Designing a minibinder for a DUF4031 domain-containing protein

The target is a DUF4031 domain-containing protein from Pseudomonadota.

Target sequence: MTVYVDTMRAPFRGMVMCHMVADTSEELLAMADRIGVARRWIQKAGTAHEHFDISLSKRQLAVAAGAVEIDRRRLAQLLRAKQHTISARKADTRPS

Starting binder: RTREELQREVDELIQEAYRKVAKKAERRAAAIAASGASSAPEDEIAMRIFGELKWGIYRIVLNTIDDPRLAIRELRRAIRELDAQ

The predicted pose of the binder on its target:
């Protein structure tokens, strides 16, 4: 449904990096494709902390493509909600 | 100290921590490339190490979102650990 970019600024190699997260892995990977970030750079795949580290220029592309800007508080809430969903999903799929 | 002064110090410590993370990532990537322990390009190695170490700092920030005094204490500890290694 939605992709998010945070306001963190971490300088590295002449770029300034921030985080990109999404409600689902599929949405996250689709946005990475759209903004030209290779899927292999995904971090913490399959966990609630799944994200990409992206530069400010890639951040601008993501926002232009519909990503929502969020602050640290909203990001903390989002990651907690994702953890709850992942935990509930695993409980439903356990072998009997 | 006011809430605004504490929050400014938190933001300054975050940026100091990120600068140290970036330097450490560059140093470790150079060592790995020089040793031949990875076939990946040095730039790729550096970016992966950077992301991992930076996330450690970010988790502190998220875990202390409502407590700037705790954030300052934990960020100073993390910076000391970055300096030690």

Every structure and binding effect described here is predicted by computation rather than measured.

1. Problem: Binder Trp55, on the second helix, lies against target His19, Lys44, His49, His51 and Leu79 and hydrogen bonds to His49. What does Trp55Leu do? Solution: The variant is predicted to bind worse than the start, which remains the working design. Leucine reaches only target Lys44, suggesting that it is too small to cover this histidine-rich patch.

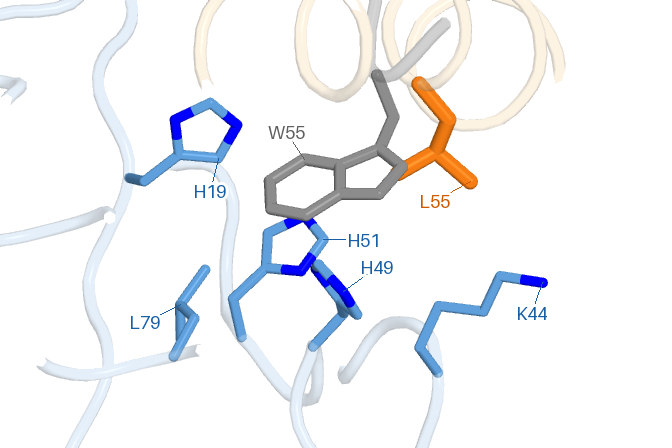
Trp55Leu, with the old side chain gray, the new one orange, and target His19, Lys44, His49, His51 and Leu79 blue. Here and below, any dashes link polar atoms that lie close in one sampled model; the text follows the consensus of the predictions, so the two can differ.

2. Problem: Binder Glu44, early in the second helix, forms a salt bridge with target Arg40 and touches Trp41. Does shortening it with Glu44Asp matter? Solution: Predicted binding is about the same, and Glu44 stays. Aspartate keeps both contacts, so either length of acid seems to serve.

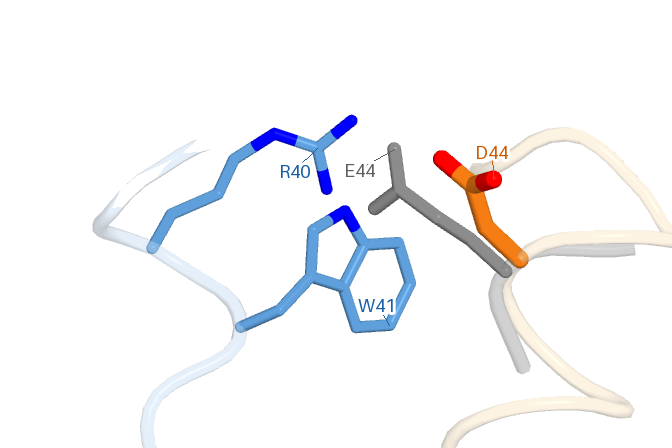
Glu44Asp beside target Arg40 and Trp41.

3. Problem: Binder Ala22, on the first helix, touches target Phe12. How does Ala22Gln fare? Solution: It is predicted to bind better and becomes the working design. Glutamine keeps that contact and hydrogen bonds to the backbone of target Arg13, which also gains a salt bridge with binder Glu42. The longer polar side chain probably helps secure this target loop.

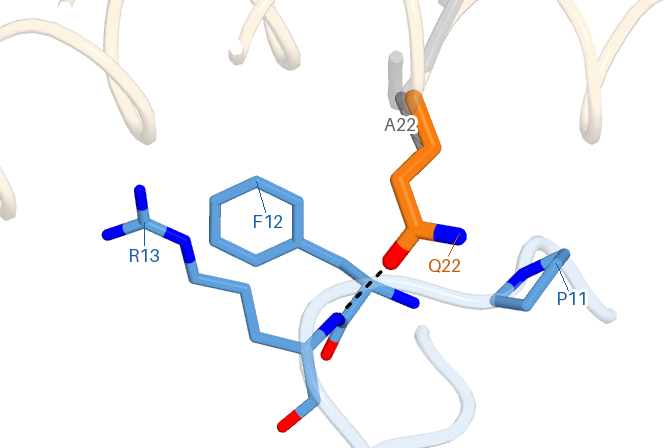
Ala22Gln with target Pro11, Phe12 and Arg13.

4. Problem: Return to binder Trp55, spread across target His19, Lys44, His49, His51 and Leu79. What happens with the polar change Trp55Gln? Solution: This variant is predicted to bind worse, so tryptophan stays. Like leucine, glutamine keeps only target Lys44. A polar and a nonpolar replacement lose the same surface, which points to a need for the broad ring.

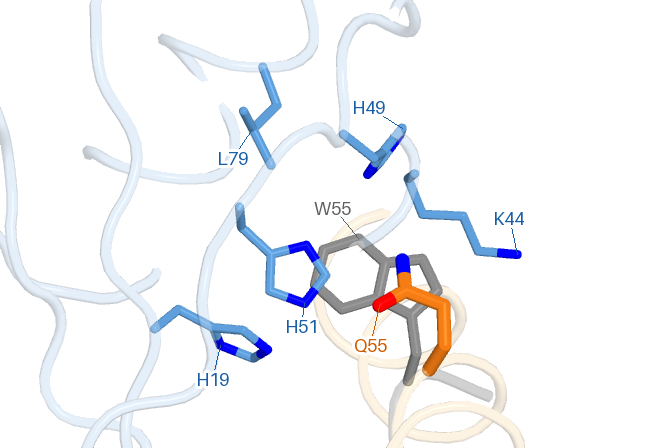
Trp55Gln among target His19, Lys44, His49, His51 and Leu79.

5. Problem: Binder Ala40 sits in a loop with no lasting target contact. Binder Lys54, on the second helix, touches target Met8, hydrogen bonds to His19 and forms a salt bridge with Asp53. What follows from Ala40Leu+Lys54Phe? Solution: The pair is predicted to bind better, and both changes enter the working design. Leu40 finds no regular partner, while Phe54 nestles against target Met8, Ala10, Met17, Cys18, His19 and Asp53. Packing across these mostly strand residues plausibly outweighs the lost polar bonds, although neither change is tested alone.

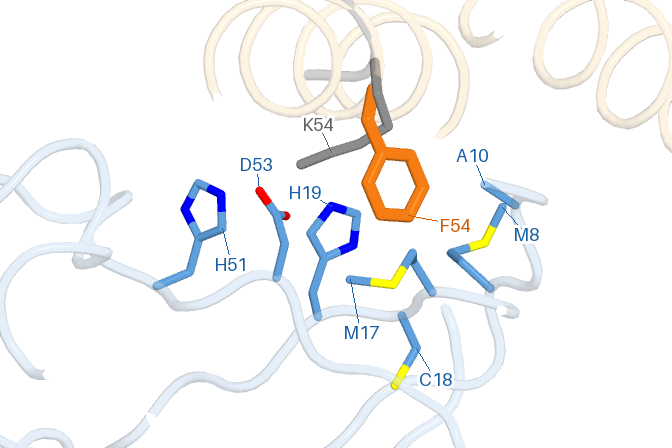
Lys54Phe with target Met8, Ala10, Met17, Cys18, His19 and Asp53.

6. Problem: One turn along, binder Tyr58 hydrogen bonds to target Asp6 and contacts Met8, His19 and Leu75. What should we expect of Tyr58Arg? Solution: It is predicted to bind worse and is set aside. Arginine keeps target Met8 and hydrogen bonds to His19, but binder Phe54 and Trp55 both lose packing. A long, charged side chain may unsettle these neighbours.

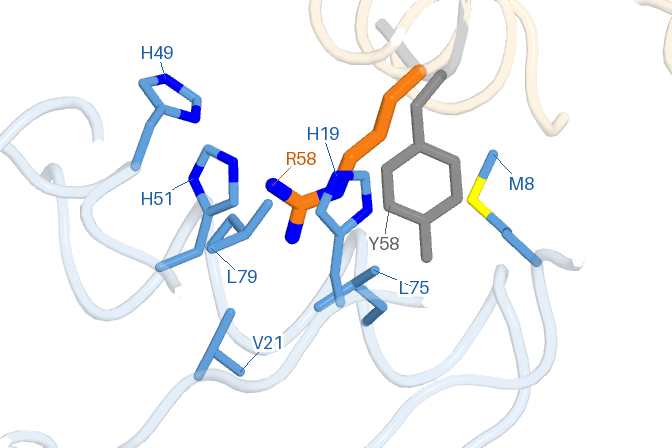
Tyr58Arg near target Met8, His19, Leu75 and Leu79.

7. Problem: Binder Asp11, on the first helix, makes a salt bridge with target Arg72. What is the effect of Asp11Gly? Solution: Asp11 stays, because the variant is predicted to bind worse. Glycine makes no sustained contact with the target. The missing charge pair is a likely cause, and glycine may also loosen the helix.

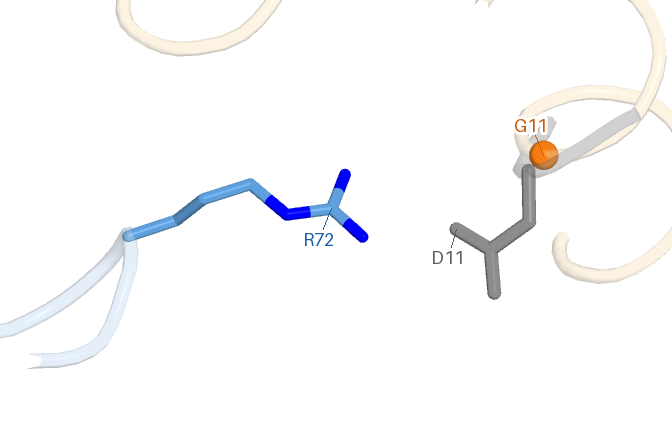
Asp11Gly opposite target Arg72.

8. Problem: Binder Glu42, near the start of the second helix, pairs its charge with target Arg13. How does Glu42Thr compare? Solution: It is predicted to bind far worse and is dropped. The short, neutral threonine only grazes target Arg13. Binder Asp43 picks up a salt bridge to that arginine, so the placement of the acid may matter, but the contacts do not fully explain so large a loss.

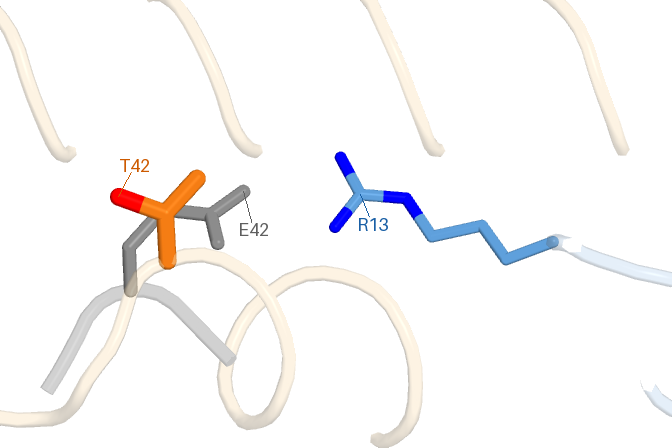
Glu42Thr beside target Arg13.

9. Problem: Binder Tyr18, on the first helix, touches target Met8 and Ala10. Binder Phe50, on the second, meets target Ala10, Phe12 and Met17. What does Tyr18Phe+Phe50Trp do? Solution: The combination is predicted to bind worse, and neither change is kept. Trp50 adds target Asp53 to its partners, but Phe18 loses its hold, and binder Asp11, Gln15 and Gln22 lose polar bonds to the target. The bulkier ring may displace the first helix, though this variant cannot separate the two changes.

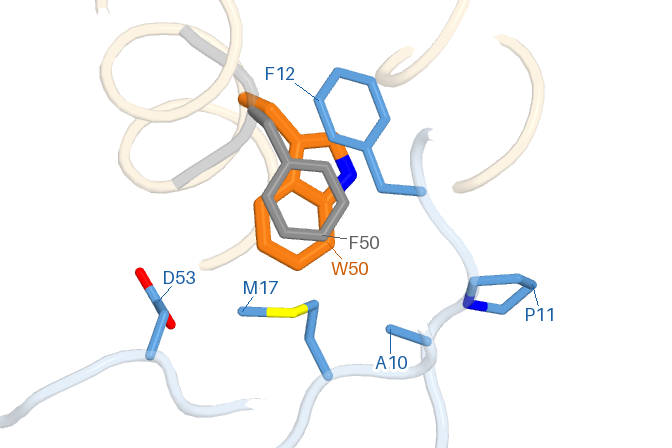
Phe50Trp with target Ala10, Pro11, Phe12, Met17 and Asp53.

10. Problem: Binder Arg19, on the first helix, just brushes target Pro11. Does Arg19Leu make a difference? Solution: Predicted binding hardly moves, and the working design stands. Leucine makes equally slight contact, so this position appears peripheral.

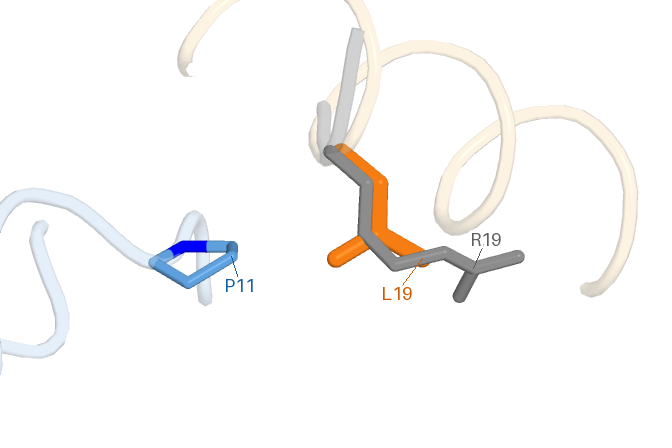
Arg19Leu near target Pro11.

11. Problem: Binder Gly51, on the second helix, makes glancing contact with target Asp53. What comes of Gly51Tyr? Solution: The variant is predicted to bind far worse, so glycine remains. Tyrosine reaches target Met17, Trp41, Gln43 and Asp53, while binder Phe50 loses target Ala10 and binder Arg59 loses a hydrogen bond to target His49. The added contacts probably reflect crowding where the helix needs to lie close.

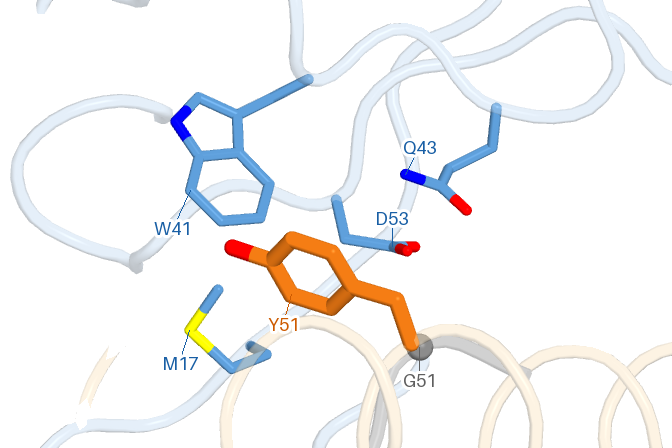
Gly51Tyr among target Met17, Trp41, Gln43 and Asp53.

12. Problem: On the second helix, binder Arg48 rests on target Trp41, near the like charge of Arg40. Binder Tyr58 contacts target Asp6, Met8, His19 and Leu75. How does Arg48Gln+Tyr58Ile fare? Solution: It is predicted to bind about as well and is not adopted. Gln48 keeps target Trp41 without the repulsion, while Ile58 keeps only target Met8 and His19. The changes may each be neutral, or they may cancel.

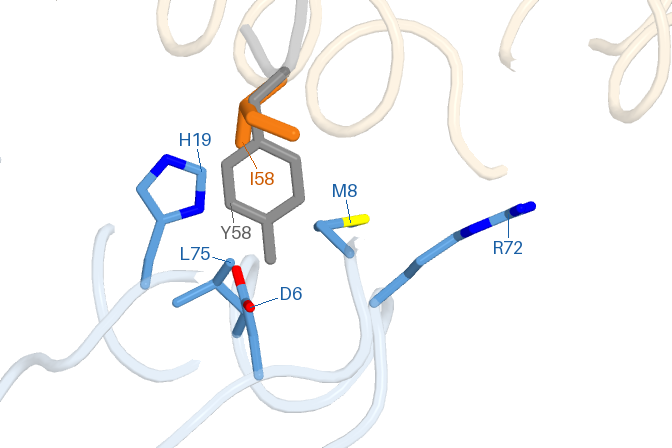
Tyr58Ile with target Asp6, Met8, His19, Arg72 and Leu75.

13. Problem: Binder Asp66, in the loop after the second helix, forms a salt bridge with target Arg73. What about Asp66Leu? Solution: With leucine the design is predicted to bind worse, so aspartate stays. Leucine scarcely reaches the arginine and cannot balance its charge, which likely accounts for the loss.

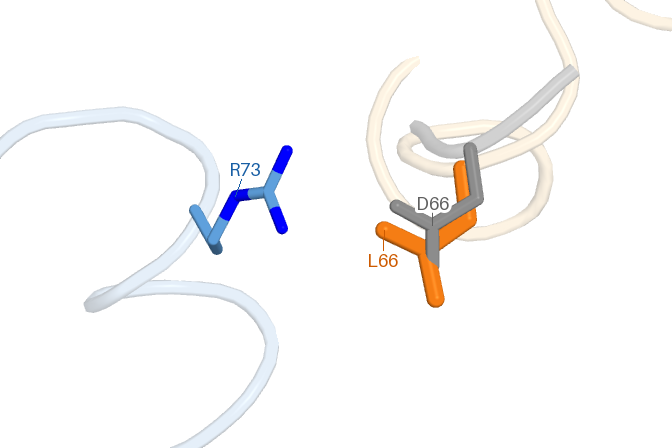
Asp66Leu beside target Arg73.

14. Problem: Binder Tyr58 still hydrogen bonds to target Asp6 and lies against Met8, His19 and Leu75. What does Tyr58Thr do? Solution: This variant is predicted to bind better and becomes the working design. Threonine touches only target His19, but binder Tyr18 gains target Arg9 and binder Leu62 gains target Leu75. A small, uncharged residue may let the surrounding surfaces settle together.

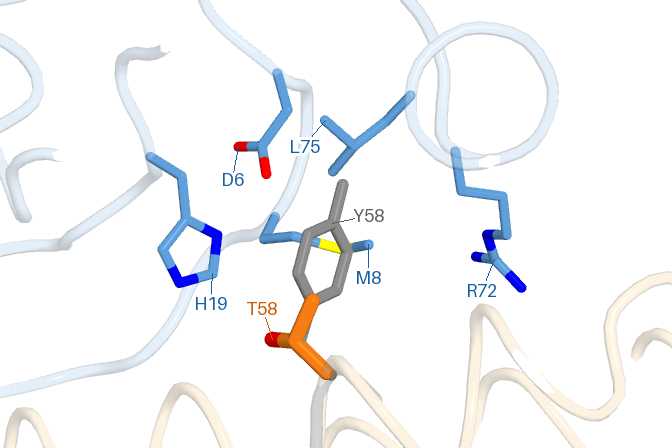
Tyr58Thr with target Asp6, Met8, His19, Arg72 and Leu75.

15. Problem: Binder Tyr18 now touches target Met8, Arg9 and Ala10, and binder Phe54 covers target Met8, Ala10, Met17, Cys18, His19 and Asp53. Where does Tyr18Phe+Phe54Met leave us? Solution: Predicted binding is essentially unchanged, and neither change is carried forward. Phe18 keeps the same partners, while Met54 gives up only target Met8 and Asp53. Nonpolar bulk seems to be what position 54 needs. Since Phe18 is accommodated here, suspicion in variant 9 leans toward Trp50, although the backgrounds differ.

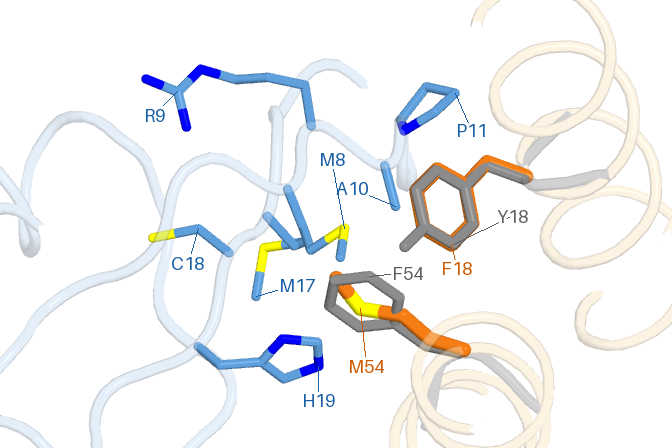
Tyr18Phe+Phe54Met with target Met8, Arg9, Ala10, Met17, Cys18 and His19.

16. Problem: Binder Arg59, on the second helix, leans on target His49. Does Arg59Met alter anything? Solution: The variant is predicted to bind similarly, and Arg59 stays. Methionine preserves the contact, suggesting that a long side chain suffices without the charge.

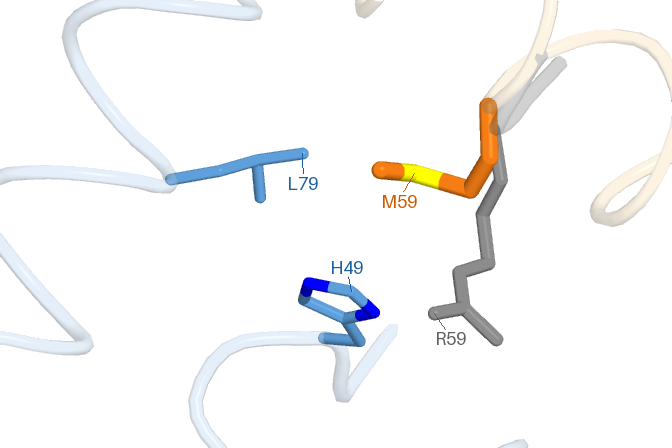
Arg59Met near target His49 and Leu79.

17. Problem: Binder Phe50 sits against target Ala10, Phe12 and Met17. What follows from Phe50Ala? Solution: It is predicted to bind worse, leaving the working design as it is. Alanine retains only target Phe12, and binder Glu42 loses its salt bridge to target Arg13. Removing the ring probably leaves this nonpolar patch underfilled.

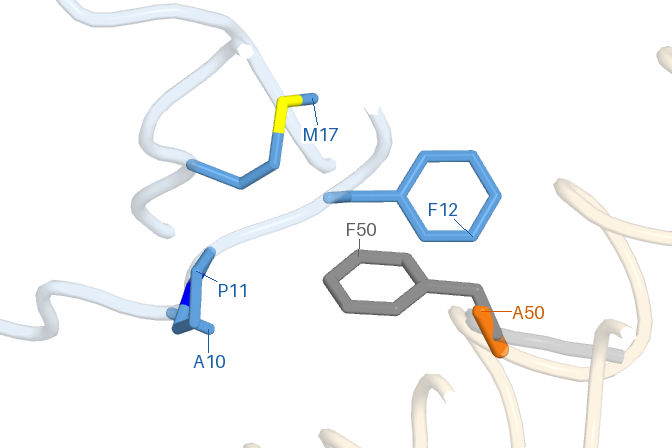
Phe50Ala with target Ala10, Pro11, Phe12 and Met17.

18. Problem: Binder Ile65, in the loop after the second helix, rests against target Arg72 and Arg73. How does Ile65Val compare? Solution: No clear difference in binding is predicted, and isoleucine is retained. Valine touches both arginines, so the extra carbon appears dispensable.

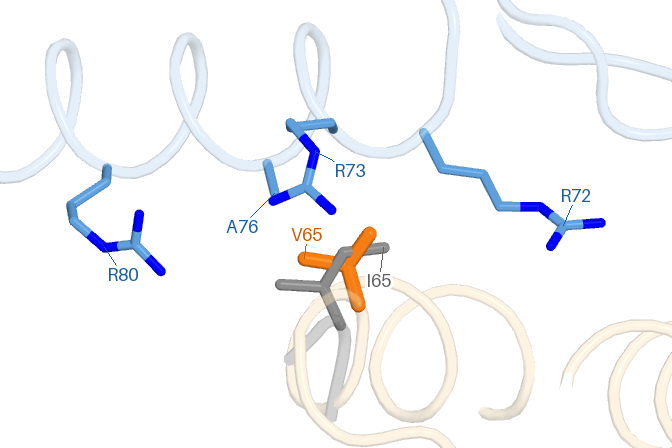
Ile65Val with target Arg72, Arg73, Ala76 and Arg80.

The best design overall is variant 14, which carries Ala22Gln+Ala40Leu+Lys54Phe+Tyr58Thr. It is predicted to bind far better than the start, and its interface is modelled with confidence.

Final binder: RTREELQREVDELIQEAYRKVQKKAERRAAAIAASGASSLPEDEIAMRIFGELFWGITRIVLNTIDDPRLAIRELRRAIRELDAQ

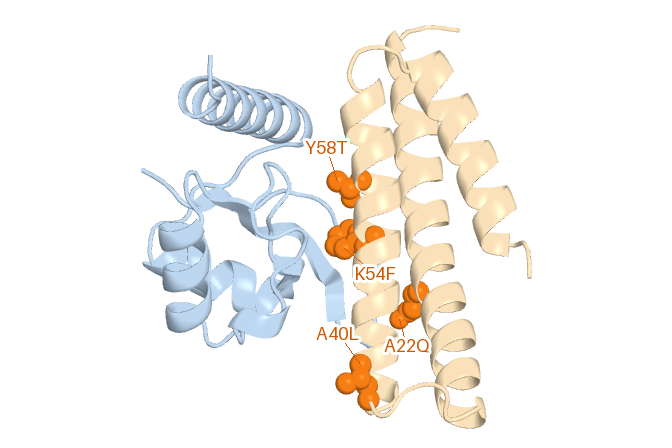
The final complex, with the target pale blue, the binder pale orange and the side chains that differ from the start as orange spheres.

What does this target want from a binder? The predictions favor a nonpolar core on the second helix. Binder Phe50 covers target Ala10, Phe12 and Met17, binder Phe54 (or perhaps methionine) lies across the target's strands, and binder Trp55 spans its histidine patch. Between these large side chains the predictions favor small ones, with glycine at 51 and threonine at 58.

Around the core, they favor acids facing the target's arginines: binder Asp11, Glu42 and Asp66 pair with target Arg72, Arg13 and Arg73, respectively. Binder Gln22 adds a hydrogen bond to the target's backbone, while binder positions 19, 44, 59 and 65 tolerate the changes tried. The predictions argue against removing those three acids, shrinking the rings at 50 or 55, placing arginine at 58 or adding bulk at 51, even when that bulk touches more of the target.